Substitutions in an antibody Fv against a KTSC domain-containing protein

Target, a KTSC domain-containing protein from the Rhizobium/Agrobacterium group: MPDYLQCREAGEAGWELMRIHLRSKLIDSIEYDEMSFRMTVFMSNGQVREFCEVPVVVIADLCDASSPGNYYMRAIRNRYPAP

Starting Fv: VH: EVQLVQSGAEVKKPGSSVKVSCKASGGSFGSPLISWVRQAPGQGLEWMGGINIIYGTTNYAQKFQGRVTITADESTSTAYMELSSLRSEDTAVYYCAREADLDGYYDIWGQGTLVTVSS VL: NFMLTQPHSVSESPGKTVTISCTRSSGSIDDDYVYWYQQRPGSAPTTVIYRNDERPSGVPDRFSGSIDSSSNSASLTISGLKTEDEADYYCQSFDFFGEYEVFGGGTKLTVL

Predicted complex (target, then binder):
């Protein structure tokens, strides 16, 4: 199985929206829509960030990162358009 | 090798605006993230904001929110920083810098642009 | 927001070792990477350490970085000091929830 699927909770409502909980003090979870390439990042402090045109490989890398917060800051922040 | 070449020094009056340019030699920045950092005489470095030149998305330091506008023109491989409502405290050298891809540091800096705000 | 606190100045003799500290005022030093910049007078900064302890190509291995979680700080260590190392040194990290970069106040290194 691709590594990013290990983060995914099976059976979440809205199967077309892939909700993934991360093991991070900084990022609680993400939602990813594989059809539209849209990602929503739910921060532990309650902030919500939205990104468009996000390739699925980015989701996989975020899930595999030893520090999802650092990966977010380096590879996601300011690299993809906002809605 | 990419070099960042900035526009020349400027002398401005309080209340005016300045727009500093930052052009990538060879026609490409080679990385999407460009930041602006300033340094007042005898002081440390202060991050002002940055832009993803591919998507046009910006992020500004809270101190400069509402006074700074960062833009880019992909056709000329040039980034711009405009600071409005200038005060004497805005006298500084203004640097543009490229963030290395996945390394997350500024690997290339422009030469700096001195902006002097005098009454 | 948090602050990164550095000593204002440090000095040491050629051939010796100096350590410059960078202490984070709130939140954890482990929340993001720490970067170190060298700035000689009249010049733009250059990076000597990225991602806590990695060196860009061309930076000699006598420059090293480290993190001490218990003191909530990062350190730049320069061994075998040379007169050319005399410069200002800045640490930098991100304010993760503020999404912007925070620089330390800078440290002037004098090589006597």
């Amino acid at each position: 199985m691709p590594d990013y699927l290990q983060c995914r909770e099976a059976g979440e409502a809205g199967w077309e929206l892939m909700r993934i909980h991360l093991r991070s003090k900084l990022i609680d979870s993400i939602e990813y829509d594989e059809m539209s390439f849209r990602m929503t990042v739910f921060m532990s402090n309650g902030q919500v960030r939205e990104f468009c045109e996000v390739p699925v490989v980015v989701i996989a890398d975020l899930c595999d990162a030893s520090s999802p917060g650092n990966y977010y800051m380096r590879a996601i922040r300011n690299r993809y358009p906002a809605p | 090798e990419v070099q960042l070449v900035q526009s020349g020094a400027e002398v401005k009056k309080p209340g005016s605006s300045v727009k500093v340019s930052c052009k990538a030699s060879g026609g490409s920045f080679g990385s999407p993230l460009i930041s602006w950092v300033r340094q007042a005489p005898g002081q440390g470095l202060e991050w002002m904001g940055g832009i993803n030149i591919i998507y046009g998305t910006t992020n500004y330091a809270q101190k400069f929110q509402g006074r700074v506008t960062i833009t880019a023109d992909e056709s000329t491989s040039t980034a711009y920083m405009e600071l409005s409502s200038l005060r004497s405290e805005d006298t500084a050298v203004y640097y543009c810098a490229r963030e290395a891809d996945l390394d997350g540091y500024y690997d290339i800096w422009g030469q700096g642009t001195l902006v002097t705000v005098s009454s | 927001n948090f602050m990164l606190t550095q000593p204002h100045s440090v000095s040491e003799s050629p051939g010796k070792t100096v350590t410059i500290s960078c202490t984070r005022s709130s939140g954890s030093i482990d929340d993001d990477y720490v970067y170190w910049y060298q700035q000689r007078p009249g010049s733009a900064p250059t990076t000597v350490i990225y991602r806590n302890d990695e060196r860009p190509s061309g930076v000699p291995d006598r420059f090293s970085g480290s993190i001490d979680s218990s003191s909530n700080s990062a350190s730049l260590t320069i061994s075998g000091l040379k007169t050319e190392d005399e410069a200002d040194y800045y640490c930098q990290s991100f304010d993760f929830f503020g999404e912007y970069e925070v620089f330390g106040g800078g440290t002037k290194l004098t090589v006597l």

The site took in target loop residues K25, L26 and I27, the strand and loop stretch from M43 to R49, E53, the helix from G69 to R74, and the loop from R77 to P81. Binder residues are prefixed VH or VL, and unprefixed residues belong to the target. Numbering is sequential along each chain. All structures came from modelling, and every effect on binding was computed from those models rather than measured. Each round was built on and compared with the baseline, the best design up to that point.

Round 1 tried VL F97Y in CDR-L3, and the variant was predicted to bind more weakly than the starting Fv. The substitution added a hydroxyl to an aromatic ring. Neither design could be placed reliably on the target, so no contact could account for the loss.

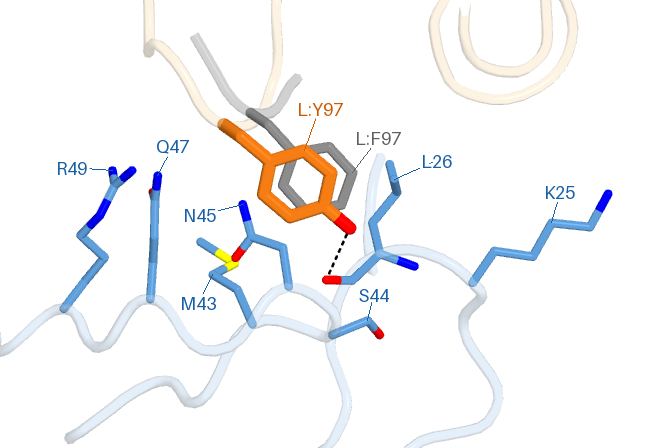
VL F97Y near target L26, M43, N45, Q47 and R49, with the old side chain in gray, the new one in orange and target residues in blue. Throughout, dashed lines are the polar contacts of just the one model drawn; only those that persist from model to model count as bonds in the text.

In round 2, VL D31L in CDR-L1 weakened predicted binding. A carboxylate gave way to a hydrophobic side chain of similar shape. The charge may have been useful, but the binding mode was too uncertain to identify a partner.

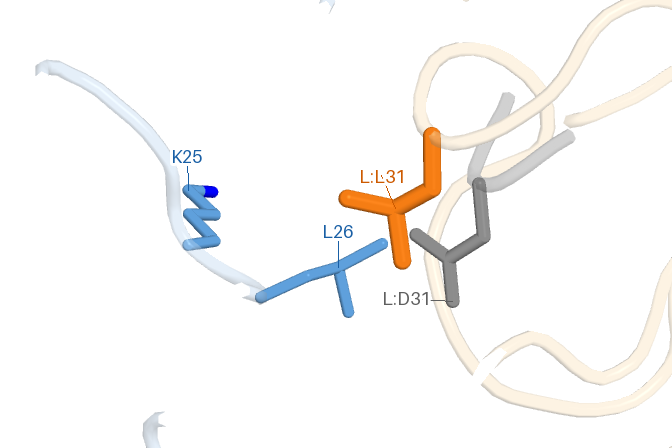
VL D31L beside target K25 and L26.

Round 3 made VL F97V, which was also predicted to bind more weakly. Valine replaced the ring with a short, branched side chain. There was still no dependable model of the complex, though phenylalanine had now outranked both a more polar and a smaller replacement.

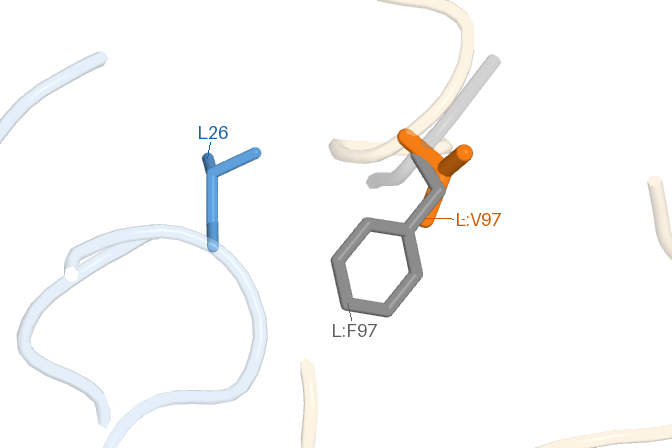
VL F97V near target L26, with the old binder laid onto the new pose.

Round 4 paired VH L33R in CDR-H1 with VH L102N in CDR-H3, and the prediction was for weaker binding. Two hydrophobic side chains became polar, one of them positively charged. With the placement unresolved and both changed at once, neither could be singled out.

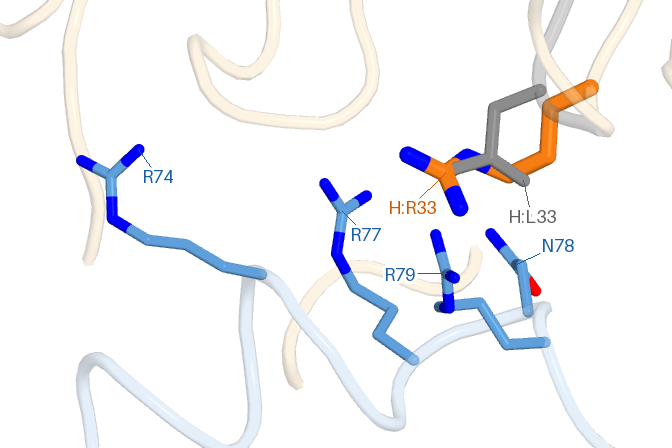
VH L33R with target R74, R77, N78 and R79.

With VH G104Y and VL F96M, the round 5 variant was predicted to bind more weakly. CDR-H3 traded a flexible glycine for a bulky ring, while CDR-L3 traded a ring for a flexible chain. No trustworthy contacts were available to explain the result, and the starting Fv remained the baseline.

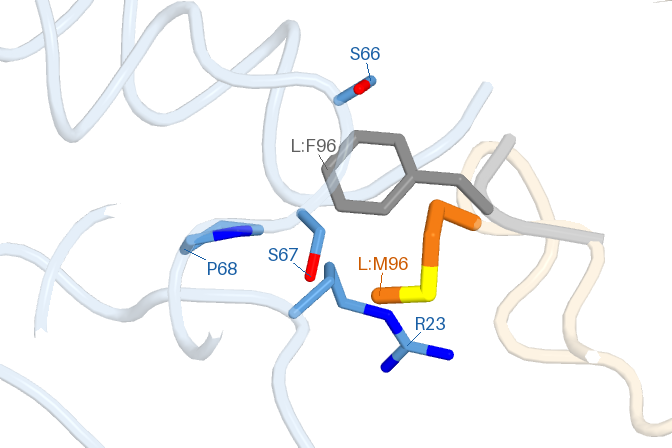
VL F96M near target R23, S66, S67 and P68, with the old binder laid onto the new pose.

Round 6 introduced VL Y100E in CDR-L3. This design was predicted to bind more tightly and became the baseline. The complex could now be modelled well enough to read contacts, yet the glutamate made no consistent contact with the target. Any benefit was presumably indirect, perhaps through the shape of the loop.

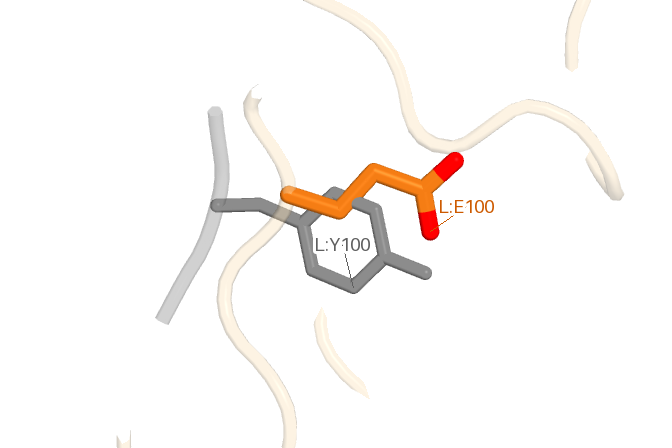
VL Y100E, with no target residue close enough to be drawn.

Round 7 combined VL F94M and VL E99I, and predicted binding was far weaker. In the baseline, VL F94 lay against M73, while VL E99 rested on R49, formed a salt bridge with it and hydrogen-bonded to Y72. The variant no longer had a well-defined position on the target. Isoleucine could supply neither polar interaction, but the loss of the ring at VL 94 might also have contributed.

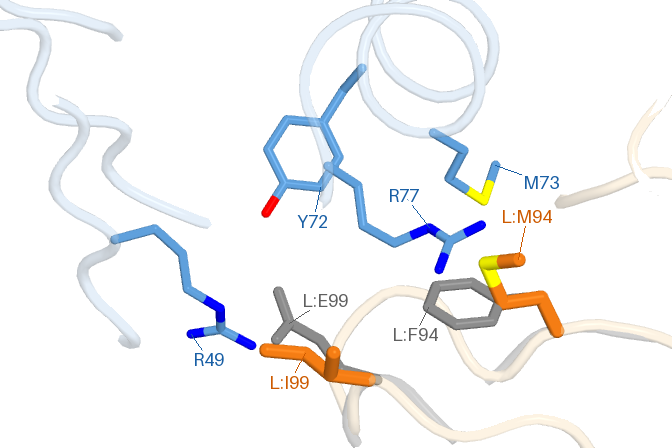
VL F94M and VL E99I with target R49, Y72, M73 and R77, the variant laid onto the earlier design's pose.

In round 8, VH T57I with VL E99N gave a design predicted to bind more tightly, and both were carried forward. VH T57 in CDR-H2 had no persistent contact, whereas isoleucine settled against Y80 and P81, whose rings suit a hydrophobic partner. VL N99 gave up the glutamate's salt bridge and hydrogen bond and only grazed R49 and R77. Nearby, VL F96 gained a backbone hydrogen bond to R49, and VL E101 a salt bridge with R77. The charge at VL 99 was evidently dispensable in this setting, although the gain could not be assigned to either substitution.

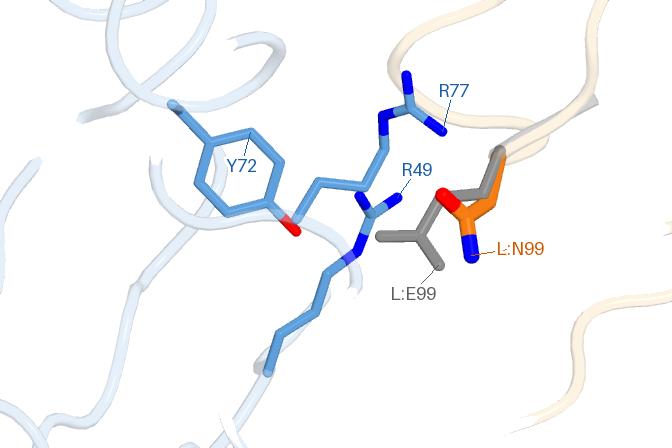
VL E99N among target R49, Y72 and R77.

VL F96Y, in round 9, was predicted to bind more weakly. The phenylalanine sat in a hydrophobic cluster of L26, I27, M43, Y72 and M73. Tyrosine kept most of these contacts and the backbone hydrogen bond to R49, but exchanged I27 for G69, and the salt bridge from VL E101 to R77 was lost. A hydroxyl is costly to bury without a partner, and it may have shifted the ring.

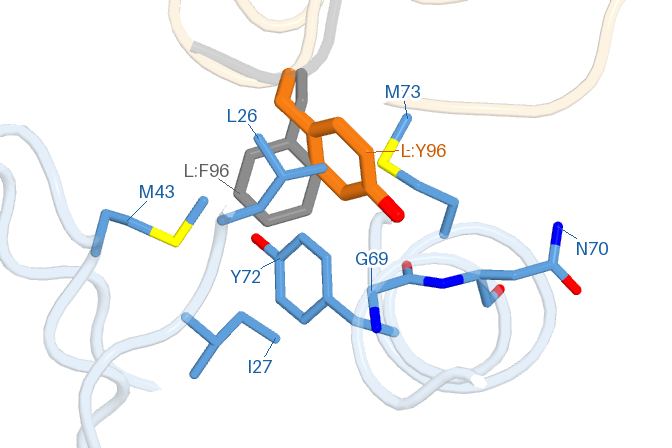
VL F96Y among target L26, I27, M43, G69, Y72 and M73.

Round 10 tested VH L102F, which left predicted binding essentially unchanged. Leucine had rested on A75, while phenylalanine only brushed R74, and a salt bridge appeared between VH E99 and R79. These changes may have offset one another. The baseline kept its leucine.

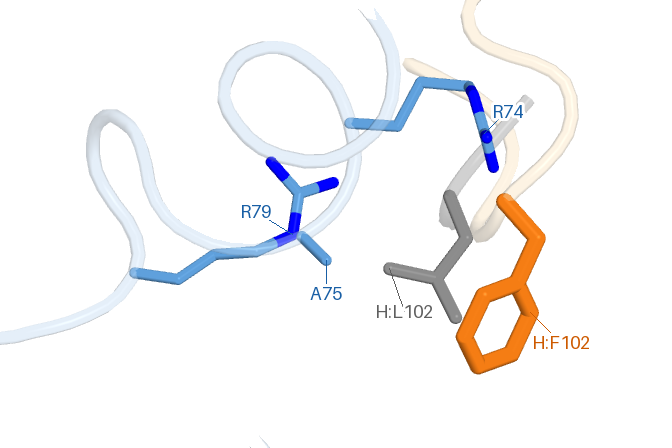
VH L102F near target R74, A75 and R79.

Round 11 made VL D32Y and VL F97S, and the variant was predicted to bind far more weakly. VL F97 had covered L26, M43 and N45 and made backbone hydrogen bonds to Q47 and R49. Serine retained only the bond to R49. At VL 32, contact moved from M73 to L26. VL Y33 gained a backbone hydrogen bond to N70, and VL N99 gained packing and a hydrogen bond with R77 as VL F94 lost contact with it. Removal of the VL F97 ring was a plausible cause, consistent with round 3, but was not isolated here.

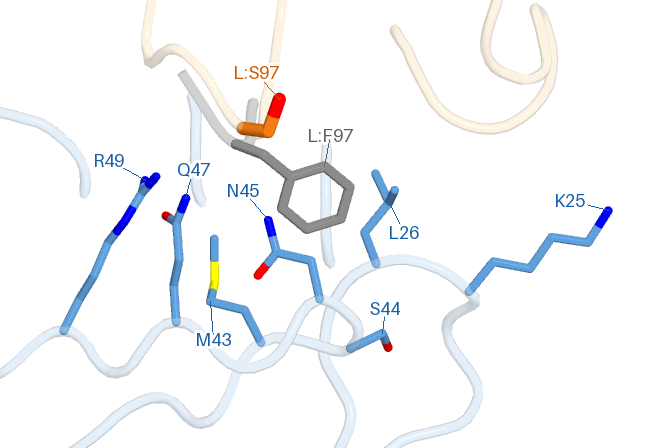
VL F97S with target L26, M43, N45, Q47 and R49.

Weaker binding was predicted for VH L33D in round 12. Leucine had leaned on R79, and aspartate formed a salt bridge with it instead. VH N52 also gained packing against N78, and VH N59 a hydrogen bond to it. The added polar contacts did not pay off, possibly because an exposed ion pair, after the cost of shedding water, was worth less than nonpolar contact along the arginine side chain.

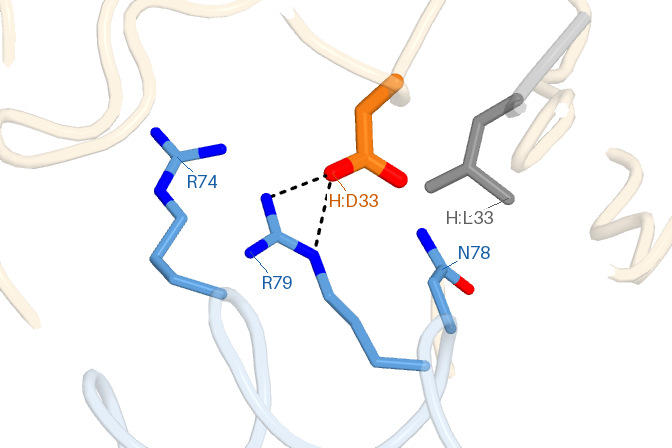
VH L33D beside target R74, N78 and R79.

Round 13 brought VL F94A, which was predicted to bind more tightly and was kept. The phenylalanine had pressed against M73 and R77, both of which alanine scarcely reached. Meanwhile VL F97 gained packing against Q47, and VL N99 against R77. Removing the ring may have let the rest of CDR-L3 seat more closely.

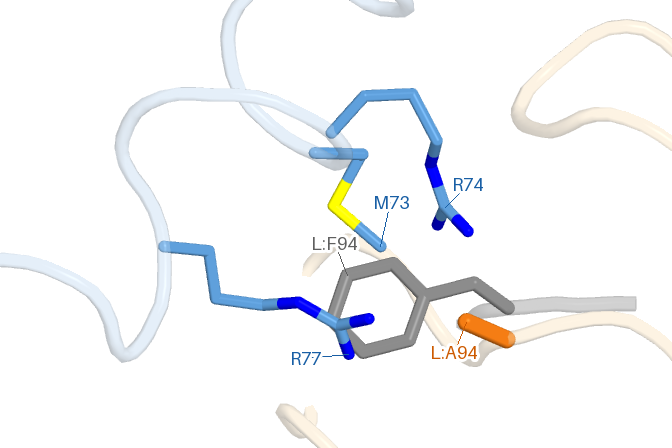
VL F94A facing target M73, R74 and R77.

In round 14, VH L102R and VL F97N together made predicted binding much weaker. The arginine lost leucine's contact with A75 and made only glancing contact with D61 and R79. The asparagine merely skimmed N45 and Q47, without the ring's packing or either backbone hydrogen bond. VL F96 also lost I27 and G69, and VH I57 lost Y80. New contacts from VH Y55 to E53, VH N59 to N78 and VH E99 to R79 did not compensate. The pattern again suggested a need for VL F97, though a positive charge near R79 could have added to the cost.

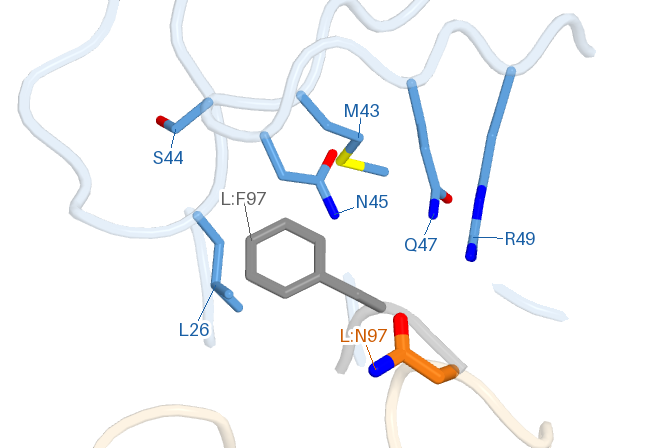
VL F97N with target L26, M43, N45, Q47 and R49.

Round 15 tried VL A94L, and the variant was predicted to bind far more weakly. Leucine restored the packing against M73 and R77 that alanine largely lacked, while VL D32 lost a salt bridge with R74. Both phenylalanine and leucine had now made more contact here than alanine and ranked below it, suggesting that bulk at this position interfered with neighbouring residues.

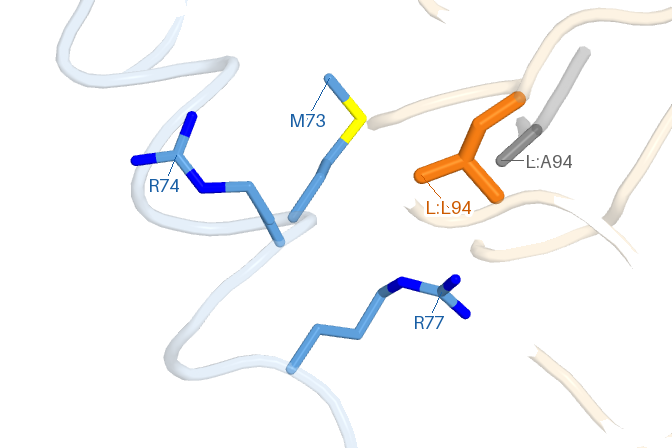
VL A94L facing target M73, R74 and R77.

Round 16 combined VL D32L with VL D95E. Tighter binding was predicted, and both entered the baseline. VL D32 had contacted M73 and paired with R74. Leucine gave up that salt bridge but spanned L26, G69, N70 and M73, a largely uncharged surface suited to a nonpolar side chain. VL 95 stayed at the fringe of M73 with either acid. VL Y33 gained a backbone hydrogen bond to N70 and VH I57 reached N78, while VL F97 lost its packing against Q47. The contacts pointed toward the leucine, but no variant separated the two substitutions.

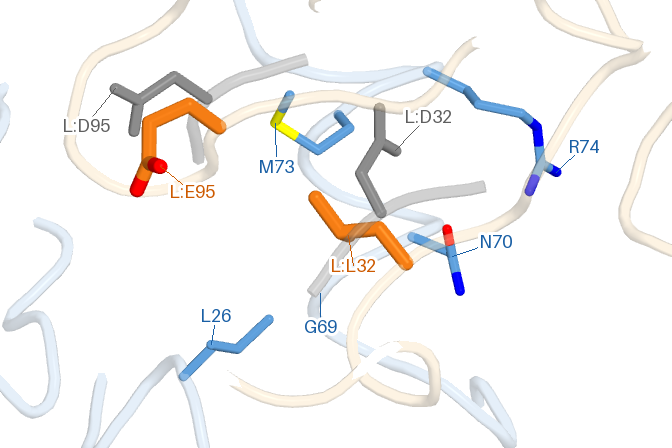
VL D32L and VL D95E with target L26, G69, N70, M73 and R74.

Round 17 made VH N52Y and VH L102D, and the result was predicted to bind much more weakly. VH N52 had hydrogen-bonded to the backbone of N78, and VH L102 had only light contact with R74. The variant could not be placed with confidence. Tyrosine may have been too large to stand in for the asparagine, but the new charge in CDR-H3 could not be excluded as a cause. Neither substitution was kept.

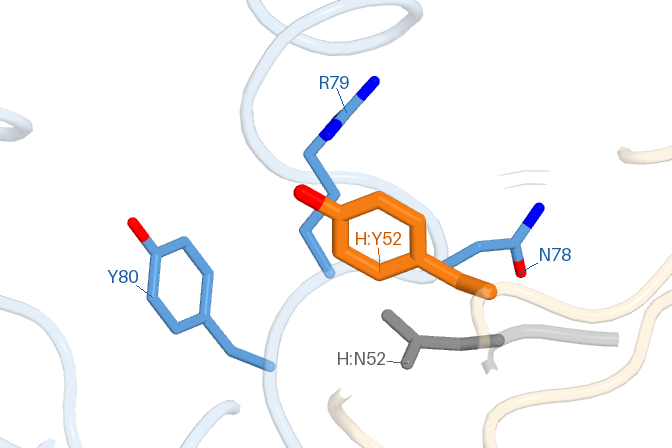
VH N52Y near target N78, R79 and Y80, the variant laid onto the earlier design's pose.

The best design overall was that of round 16, carrying VH T57I, VL D32L, VL F94A, VL D95E, VL E99N and VL Y100E. It was predicted to bind far more tightly than the starting Fv, with a confidently modelled interface.

Final Fv: VH: EVQLVQSGAEVKKPGSSVKVSCKASGGSFGSPLISWVRQAPGQGLEWMGGINIIYGITNYAQKFQGRVTITADESTSTAYMELSSLRSEDTAVYYCAREADLDGYYDIWGQGTLVTVSS VL: NFMLTQPHSVSESPGKTVTISCTRSSGSIDDLYVYWYQQRPGSAPTTVIYRNDERPSGVPDRFSGSIDSSSNSASLTISGLKTEDEADYYCQSAEFFGNEEVFGGGTKLTVL

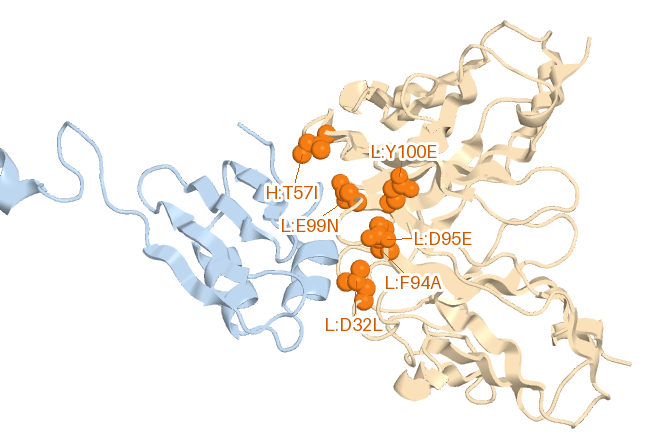
The final complex, with the target in pale blue, the binder in pale orange and side chains that differ from the start as orange spheres.

The predictions favored a hydrophobic centre supplied by VL. VL F96 sat among L26, I27, M43, G69, Y72 and M73, with VL L32 alongside on L26 and the helix. VL F97 covered L26, M43 and N45 and made backbone hydrogen bonds to Q47 and R49. Every variant that replaced either phenylalanine ranked lower, even with tyrosine. A small side chain was preferred at VL 94, and glutamate over tyrosine at VL 100. Around this centre, polar residues met a largely basic rim: VL D31 paired with K25, VL N99 and VL E101 with R77, and VH D101 with R79, while VL Y33 held N70.

On the loop from N78 to P81, the favored design used nonpolar packing from VH L33, VH Y55 and VH I57, with hydrogen bonds from VH N52 to the N78 backbone and from VH Y55 to E53. Several of these rim and loop positions were supported only by modelled contacts or paired substitutions. The predictions argued against smaller or more polar residues at VL 96 and VL 97, bulk at VL 94, loss of the acid at VL 31, and trading the leucine at VH 33 for a charge, even one that formed a salt bridge.